Edits to a nanobody modelled against a response regulator receiver domain

The starting design was a nanobody (VHH) of 124 residues with no well-defined position on its target, a response regulator receiver domain-containing protein from Flavisolibacter ginsengisoli. All structures and binding outcomes here came from computational prediction, and none was measured experimentally.

Target sequence: MNYLLQTIFEKEYRFVPVADVFQATHQLRINKQIGALIVDVDFQPQQSWELIQHIKSSRLFKIPVIVLATENNDSVKQKSYEFELDEIFFKPFNPVDLIAAIKNLTSETMLSNV

Starting nanobody sequence: QVQLVESGGGLVQAGDSLTLSCAASGRTSSIKAMGWFRQHPGKEREFVASINLVRDKTYYADSVKGRFTISRDDVKNMVYLQMNSLKPEDTAVYYCAAARFSSNVIREDGYDYWGQGTQVTVSS

Residues were numbered sequentially along each chain, not by an antibody scheme. Every edit was to the nanobody, and each mutant was built on and compared with the baseline, the best design up to that point.

Mutant 1 combined R100Y, N104H and D109G in CDR3 and came out behind in the prediction. It exchanged two charged side chains for neutral ones and an amide for an imidazole ring. Like the baseline, it could not be placed reliably on the target, so no contact explained the decline.

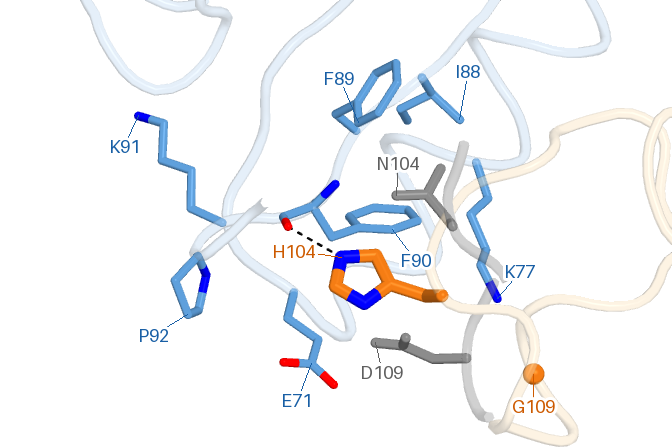
N104H and D109G are shown near target E71, K77 and I88 to P92, with old side chains in gray, new ones in orange and target residues in blue. Throughout, dashed lines are the polar contacts of just the one model drawn; only those that persist from model to model count as bonds in the text.

Mutant 2, with Y59R in CDR2 and F101L and D109S in CDR3, was expected to be a weaker binder. Two aromatic rings were removed and the net charge became more positive, but the binding mode remained uncertain and the edits could not be judged separately.

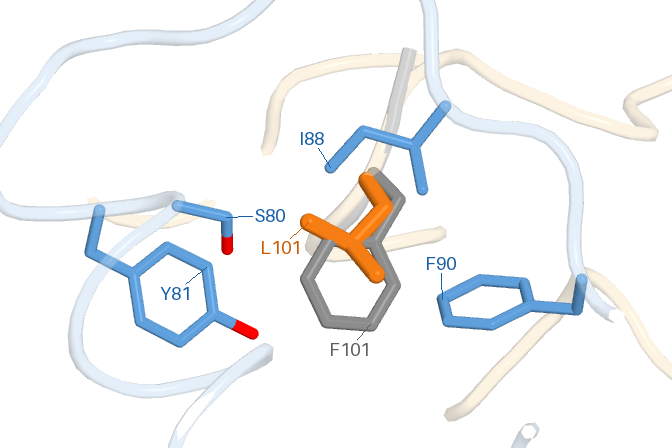
F101L is shown near target S80, Y81, I88 and F90, with the old binder laid onto the new pose.

Mutant 3 carried F101I alone, and predicted affinity fell. Replacing this CDR3 ring with a branched aliphatic side chain left the nanobody without a settled site, and there were no dependable contacts to interpret.

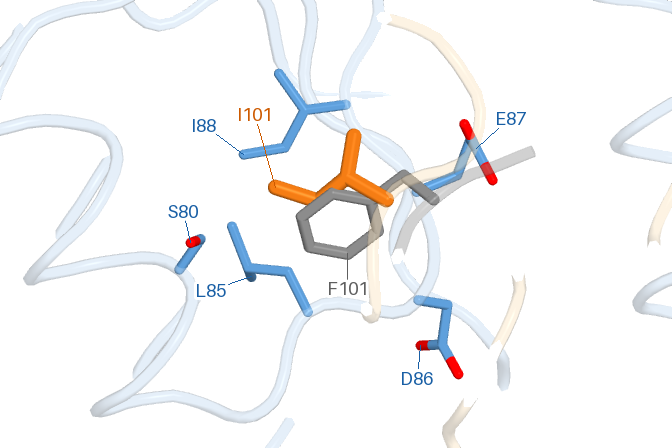
F101I is shown near target S80 and L85 to I88.

Mutant 4 carried R100Y alone, and the predicted effect was negative. Tyrosine was thus less favorable than arginine at this CDR3 position in the starting design, although neither model was certain enough to show why.

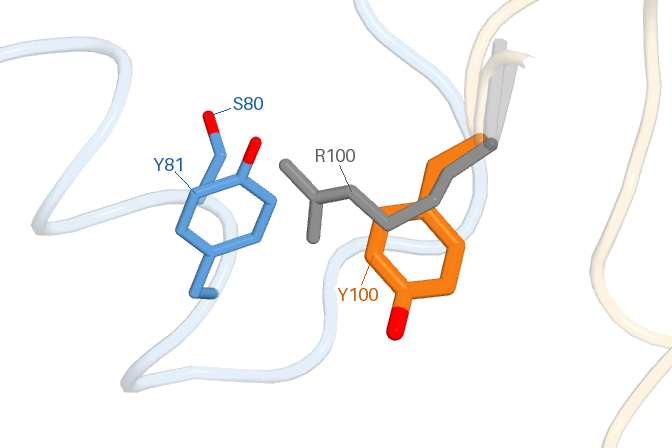
R100Y is shown near target S80 and Y81.

Mutant 5, the CDR3 edit S103G, came out ahead in the prediction. The nanobody now took up a defined position, with its G103 lightly touching the target strand formed by E87, I88, F89 and F90. Glycine has no side chain and allows backbone angles that other residues disfavor, so it may have let the loop lie closer along this strand. S103G was carried forward as the new baseline.

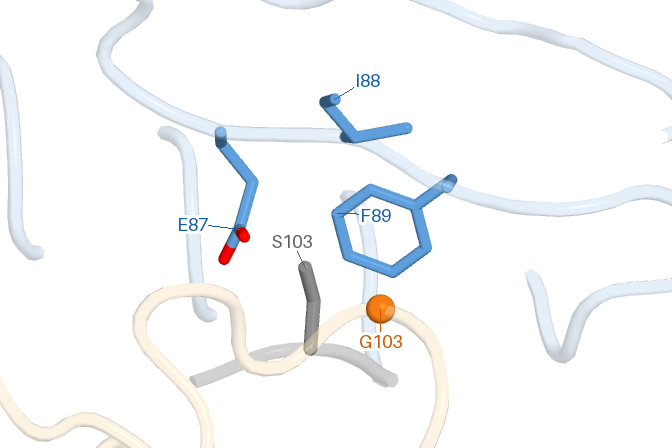
S103G is shown beside target E87, I88 and F89.

Mutant 6 added I31T in CDR1 and E108Y and D109K in CDR3, and predicted affinity rose. Binder positions 31 and 108 had no consistent contact with the target before or after. Binder D109 had made a backbone hydrogen bond to target N72, whereas K109 packed against target E71. Elsewhere, binder K32 gained a salt bridge with target E87. Losing two acids and adding a lysine plausibly suited a surface bearing these glutamates, but no single edit could be credited. All three entered the baseline.

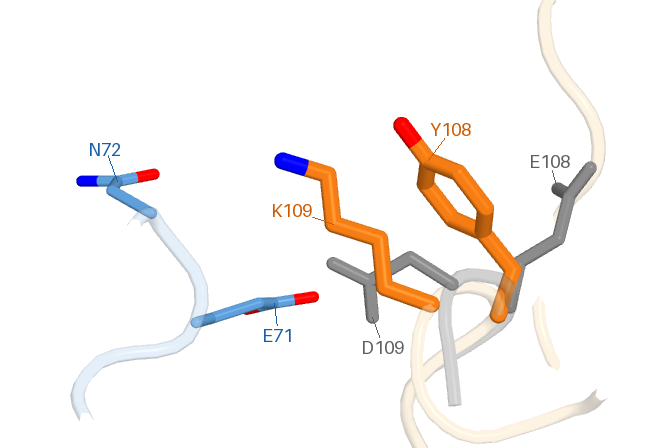
D109K and E108Y are shown near target E71 and N72.

Mutant 7 introduced G110L in CDR3, with essentially no change in predicted affinity. The glycine had only grazed target F90, and the leucine packed against it. New hydrogen bonds linked the backbones of binder G103 and target I88, binder N104 and the backbone of target P92, and the backbone of binder K109 and target K77. However, binder K32 lost its salt bridge with target E87, and binder V54 and R55 stopped packing on target A100 and V96, respectively. The gains in CDR3 may have been offset by these losses in the other loops, and the edit was not kept.

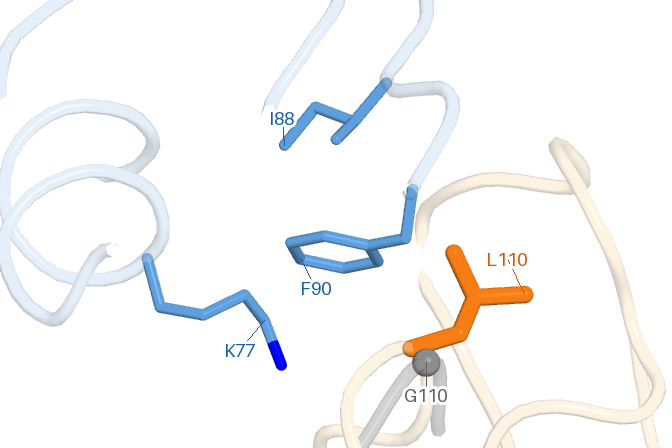
G110L is shown near target K77, I88 and F90.

Mutant 8, with R100G, F101Y and S102L in CDR3, fell far behind in the prediction. In the baseline, binder R100 had hydrogen-bonded to target S80 and packed on Y81, binder F101 had rested against target S80 and L85 to I88, and binder S102 had hydrogen-bonded to target E87 through both backbone and side chain. The mutant no longer had a reliable placement. Removing the arginine side chain and the serine hydroxyl while making the ring more polar probably disrupted this stretch of interface, though each edit's share was unknown.

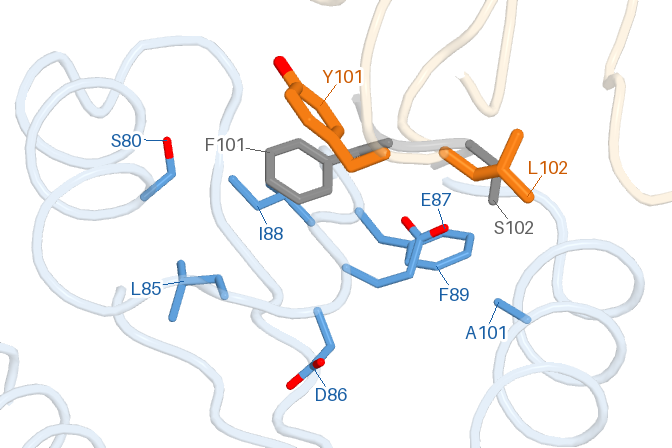
F101Y and S102L are shown near target S80, L85 to F89 and A101, with the mutant laid onto the earlier design's pose.

Mutant 9 combined L53F in CDR2 with F101I and G110L in CDR3 and was expected to be a much stronger binder. Binder position 53 made no lasting target contact with either residue. Binder I101 kept the packing on target D86, E87 and I88, but touched Y81 in place of S80 and L85, while binder L110 packed on target F90. Binder R55 gained a salt bridge with target E87 and packing against the helix residues A101 and N104. Binder K32 lost its bonds to target D86 and E87, and binder V54 lost its packing on target A100.

F101I alone had been unfavorable in the starting design, G110L alone had been neutral, and L53F was not examined separately. The gain might therefore have come from L53F acting indirectly, from isoleucine fitting better once the loop was seated, or from the combination. All three edits were carried into the baseline.

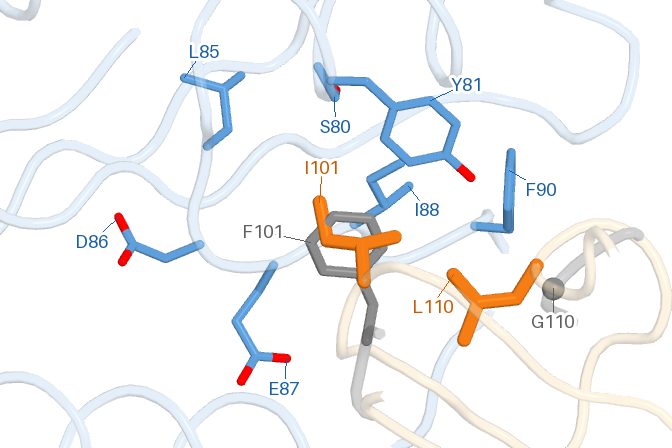
F101I and G110L are shown near target S80, Y81, L85 to I88 and F90.

Mutant 10 carried R55A in CDR2 with G103T and L110G in CDR3, and predicted affinity dropped sharply. The edits removed the arginine that had paired with target E87 and the leucine that had packed on target F90. They also put a branched side chain where binder G103 had made a backbone hydrogen bond to target E87. The binding mode became uncertain, and any of the three could have contributed.

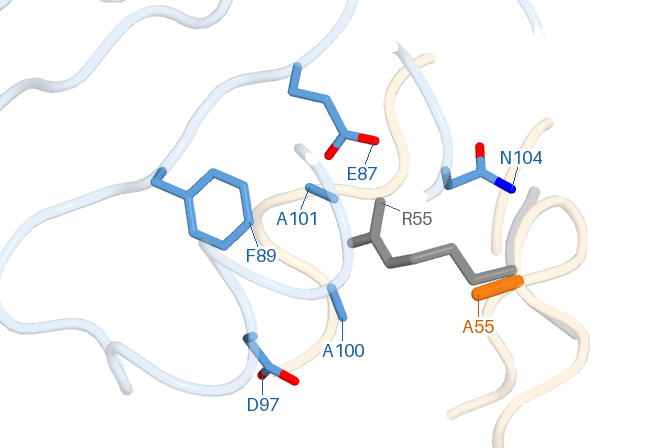
R55A is shown near target E87, F89, D97, A100, A101 and N104, with the mutant laid onto the earlier design's pose.

For mutant 11, with G103S, K109S and L110A in CDR3, the predicted effect was strongly negative. Binder K109 had formed a salt bridge with target D74, packed on E71 and F90, and bonded through its backbone to K77. Serine could not supply the charge, and alanine at binder position 110 offered target F90 less surface than leucine. The mutant had no clear position on the target, as had been true of every earlier design with serine at 103, which made that reversion a plausible contributor.

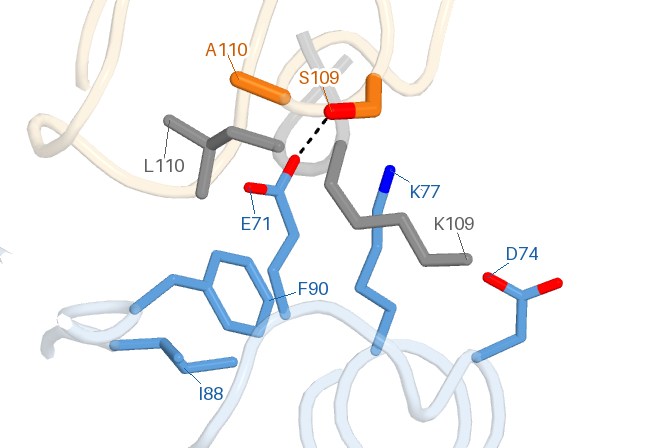
K109S and L110A are shown near target E71, D74, K77, I88 and F90.

Mutant 12 combined R55A in CDR2 with R100L and K109S in CDR3 and was expected to bind more weakly. It stayed docked, but binder A55 made no regular contact, giving up the salt bridge with target E87 and the packing on the target helix. Binder Y59 also lost its hydrogen bond and packing with target D97. Binder L100 packed on target Y81 as the arginine had. Binder S109 kept the packing and backbone bond of the lysine and added a hydrogen bond to target E71, but lost the salt bridge with D74. The backbone of binder L110 gained a bond to target K77.

The new hydrogen bonds apparently did not make up for the lost salt bridges and CDR2 contacts. Because this mutant retained a defined site despite R55A and K109S, it also suggested that the edits at binder positions 103 or 110 had contributed to the larger losses in mutants 10 and 11.

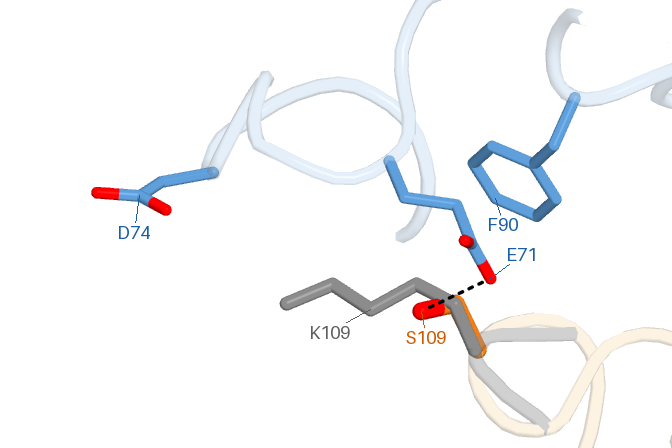
K109S is shown near target E71, D74 and F90.

Mutant 13 reversed a CDR3 charge with K109E and came out behind in the prediction. The glutamate still packed on target E71 and F90 and kept the backbone bond to K77, but it lost the salt bridge with D74 and brought a negative charge close to E71. Binder R107 stopped packing on target E71 and P92, while gaining a hydrogen bond to the backbone of F90. Since this was the only edit, it supported the inference that this acidic patch favored a positive side chain over a negative one.

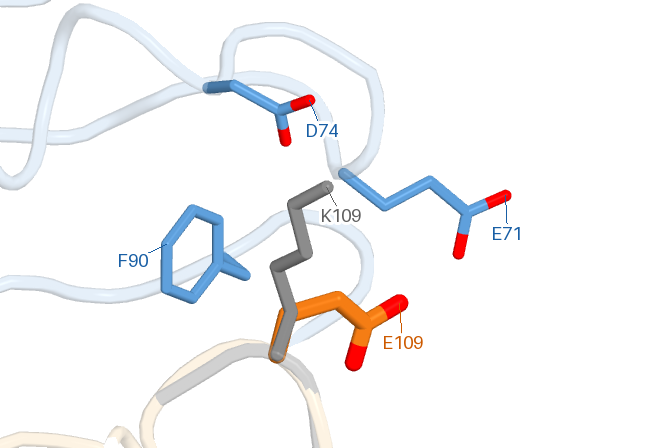
K109E is shown near target E71, D74 and F90.

With V54R in CDR2 and R100F and N104I in CDR3, mutant 14 was expected to be a far weaker binder. Binder V54 had only brushed target N104, and binder R100 had packed on target Y81. The binder's own N104 had paired backbone to backbone with target I88, packed on F89 and hydrogen-bonded to the backbone of F90. The mutant could not be positioned with any certainty. Isoleucine lacks the amide that could bond to the strand, a likely cost, but the bulkier residues at 54 and 100 might also have interfered.

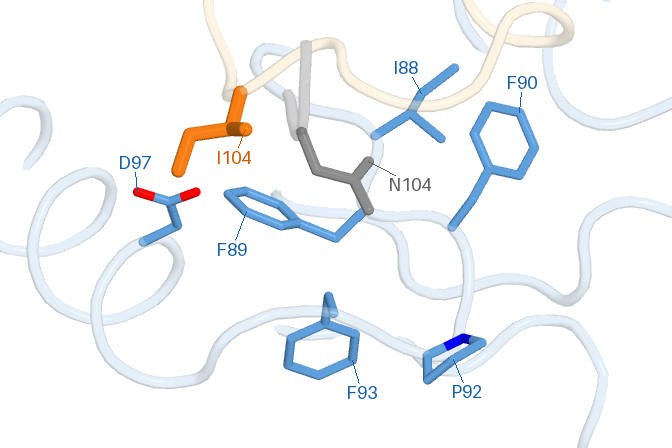
N104I is shown near target I88, F89, F90, P92, F93 and D97, with the mutant laid onto the earlier design's pose.

Mutant 15 made the CDR3 edits R100M, R107T and Y111Q, and predicted affinity fell steeply. Binder R107 had formed a salt bridge with target E71, packed on E71, F90 and P92, and hydrogen-bonded to the backbone of K91 and P92. Binder R100 had packed on target Y81, and binder Y111 had bonded to target K77 through its backbone. No dependable binding mode remained. Threonine was too short and lacked the charge to replace the arginine network, although the other edits could not be excluded as causes.

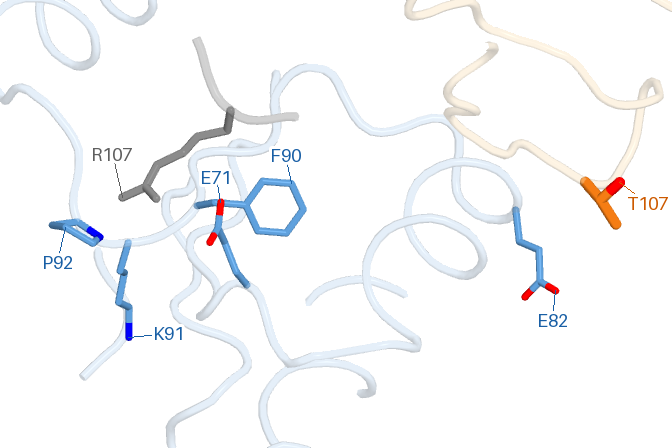
R107T is shown near target E71, E82, F90, K91 and P92, with the mutant laid onto the earlier design's pose.

Mutant 16 carried G103R alone, and the predicted effect was large and negative. The backbone hydrogen bond from this CDR3 glycine to target E87 gave way to an uncertain placement of the whole nanobody. Arginine might have seemed a natural partner for that glutamate, but designs with serine, threonine or arginine here had all lacked a defined site. This pattern suggested that the loop had no room for a side chain at 103, or needed a backbone shape that glycine allowed.

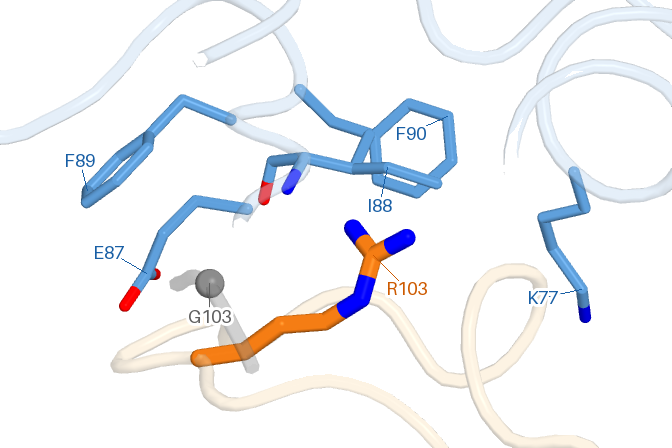
G103R is shown near target K77 and E87 to F90, with the mutant laid onto the earlier design's pose.

The best design overall was mutant 9, which differed from the start by I31T, L53F, F101I, S103G, E108Y, D109K and G110L. It came out far ahead of the starting design in the prediction, and its interface was modelled with confidence.

Final nanobody sequence: QVQLVESGGGLVQAGDSLTLSCAASGRTSSTKAMGWFRQHPGKEREFVASINFVRDKTYYADSVKGRFTISRDDVKNMVYLQMNSLKPEDTAVYYCAAARISGNVIRYKLYDYWGQGTQVTVSS

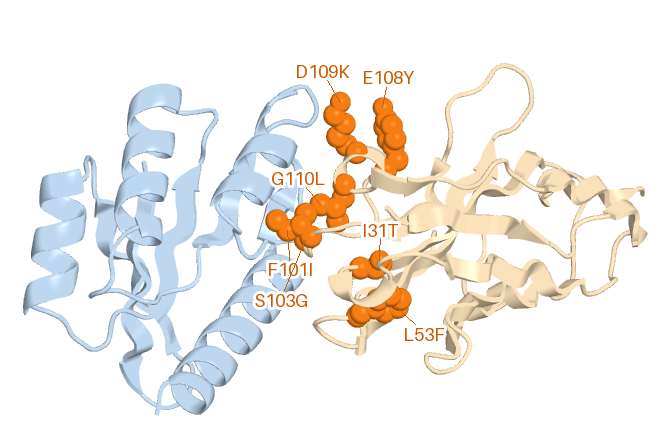
The whole final complex is shown with the target in pale blue, the binder in pale orange and the side chains that differ from the start as orange spheres.

The predictions favored a CDR3 lying along the target strand from E87 to F90, with binder S102 and N104 pairing with the backbone of target I88. The clearest preference was for glycine at 103, between these two small polar residues. Nonpolar side chains flanked this segment, with binder I101 against target Y81 and I88 and binder L110 against target F90, although neither edit had helped alone.

Around the strand, the predictions favored long basic side chains facing the target's acids: binder R55 with target E87, R107 with E71, and K109 with D74. Target K77 and Y81 were met by the acidic binder D112, which was never varied, with binder R100 also packing on Y81, and binder Y59 supplied a hydrogen bond to target D97. The changes most clearly disfavored were adding a side chain at binder position 103 and placing an acid at 109. Replacing R55, R100, S102, N104 or R107 also accompanied lower predicted affinity, though mostly in combinations that left their individual importance uncertain.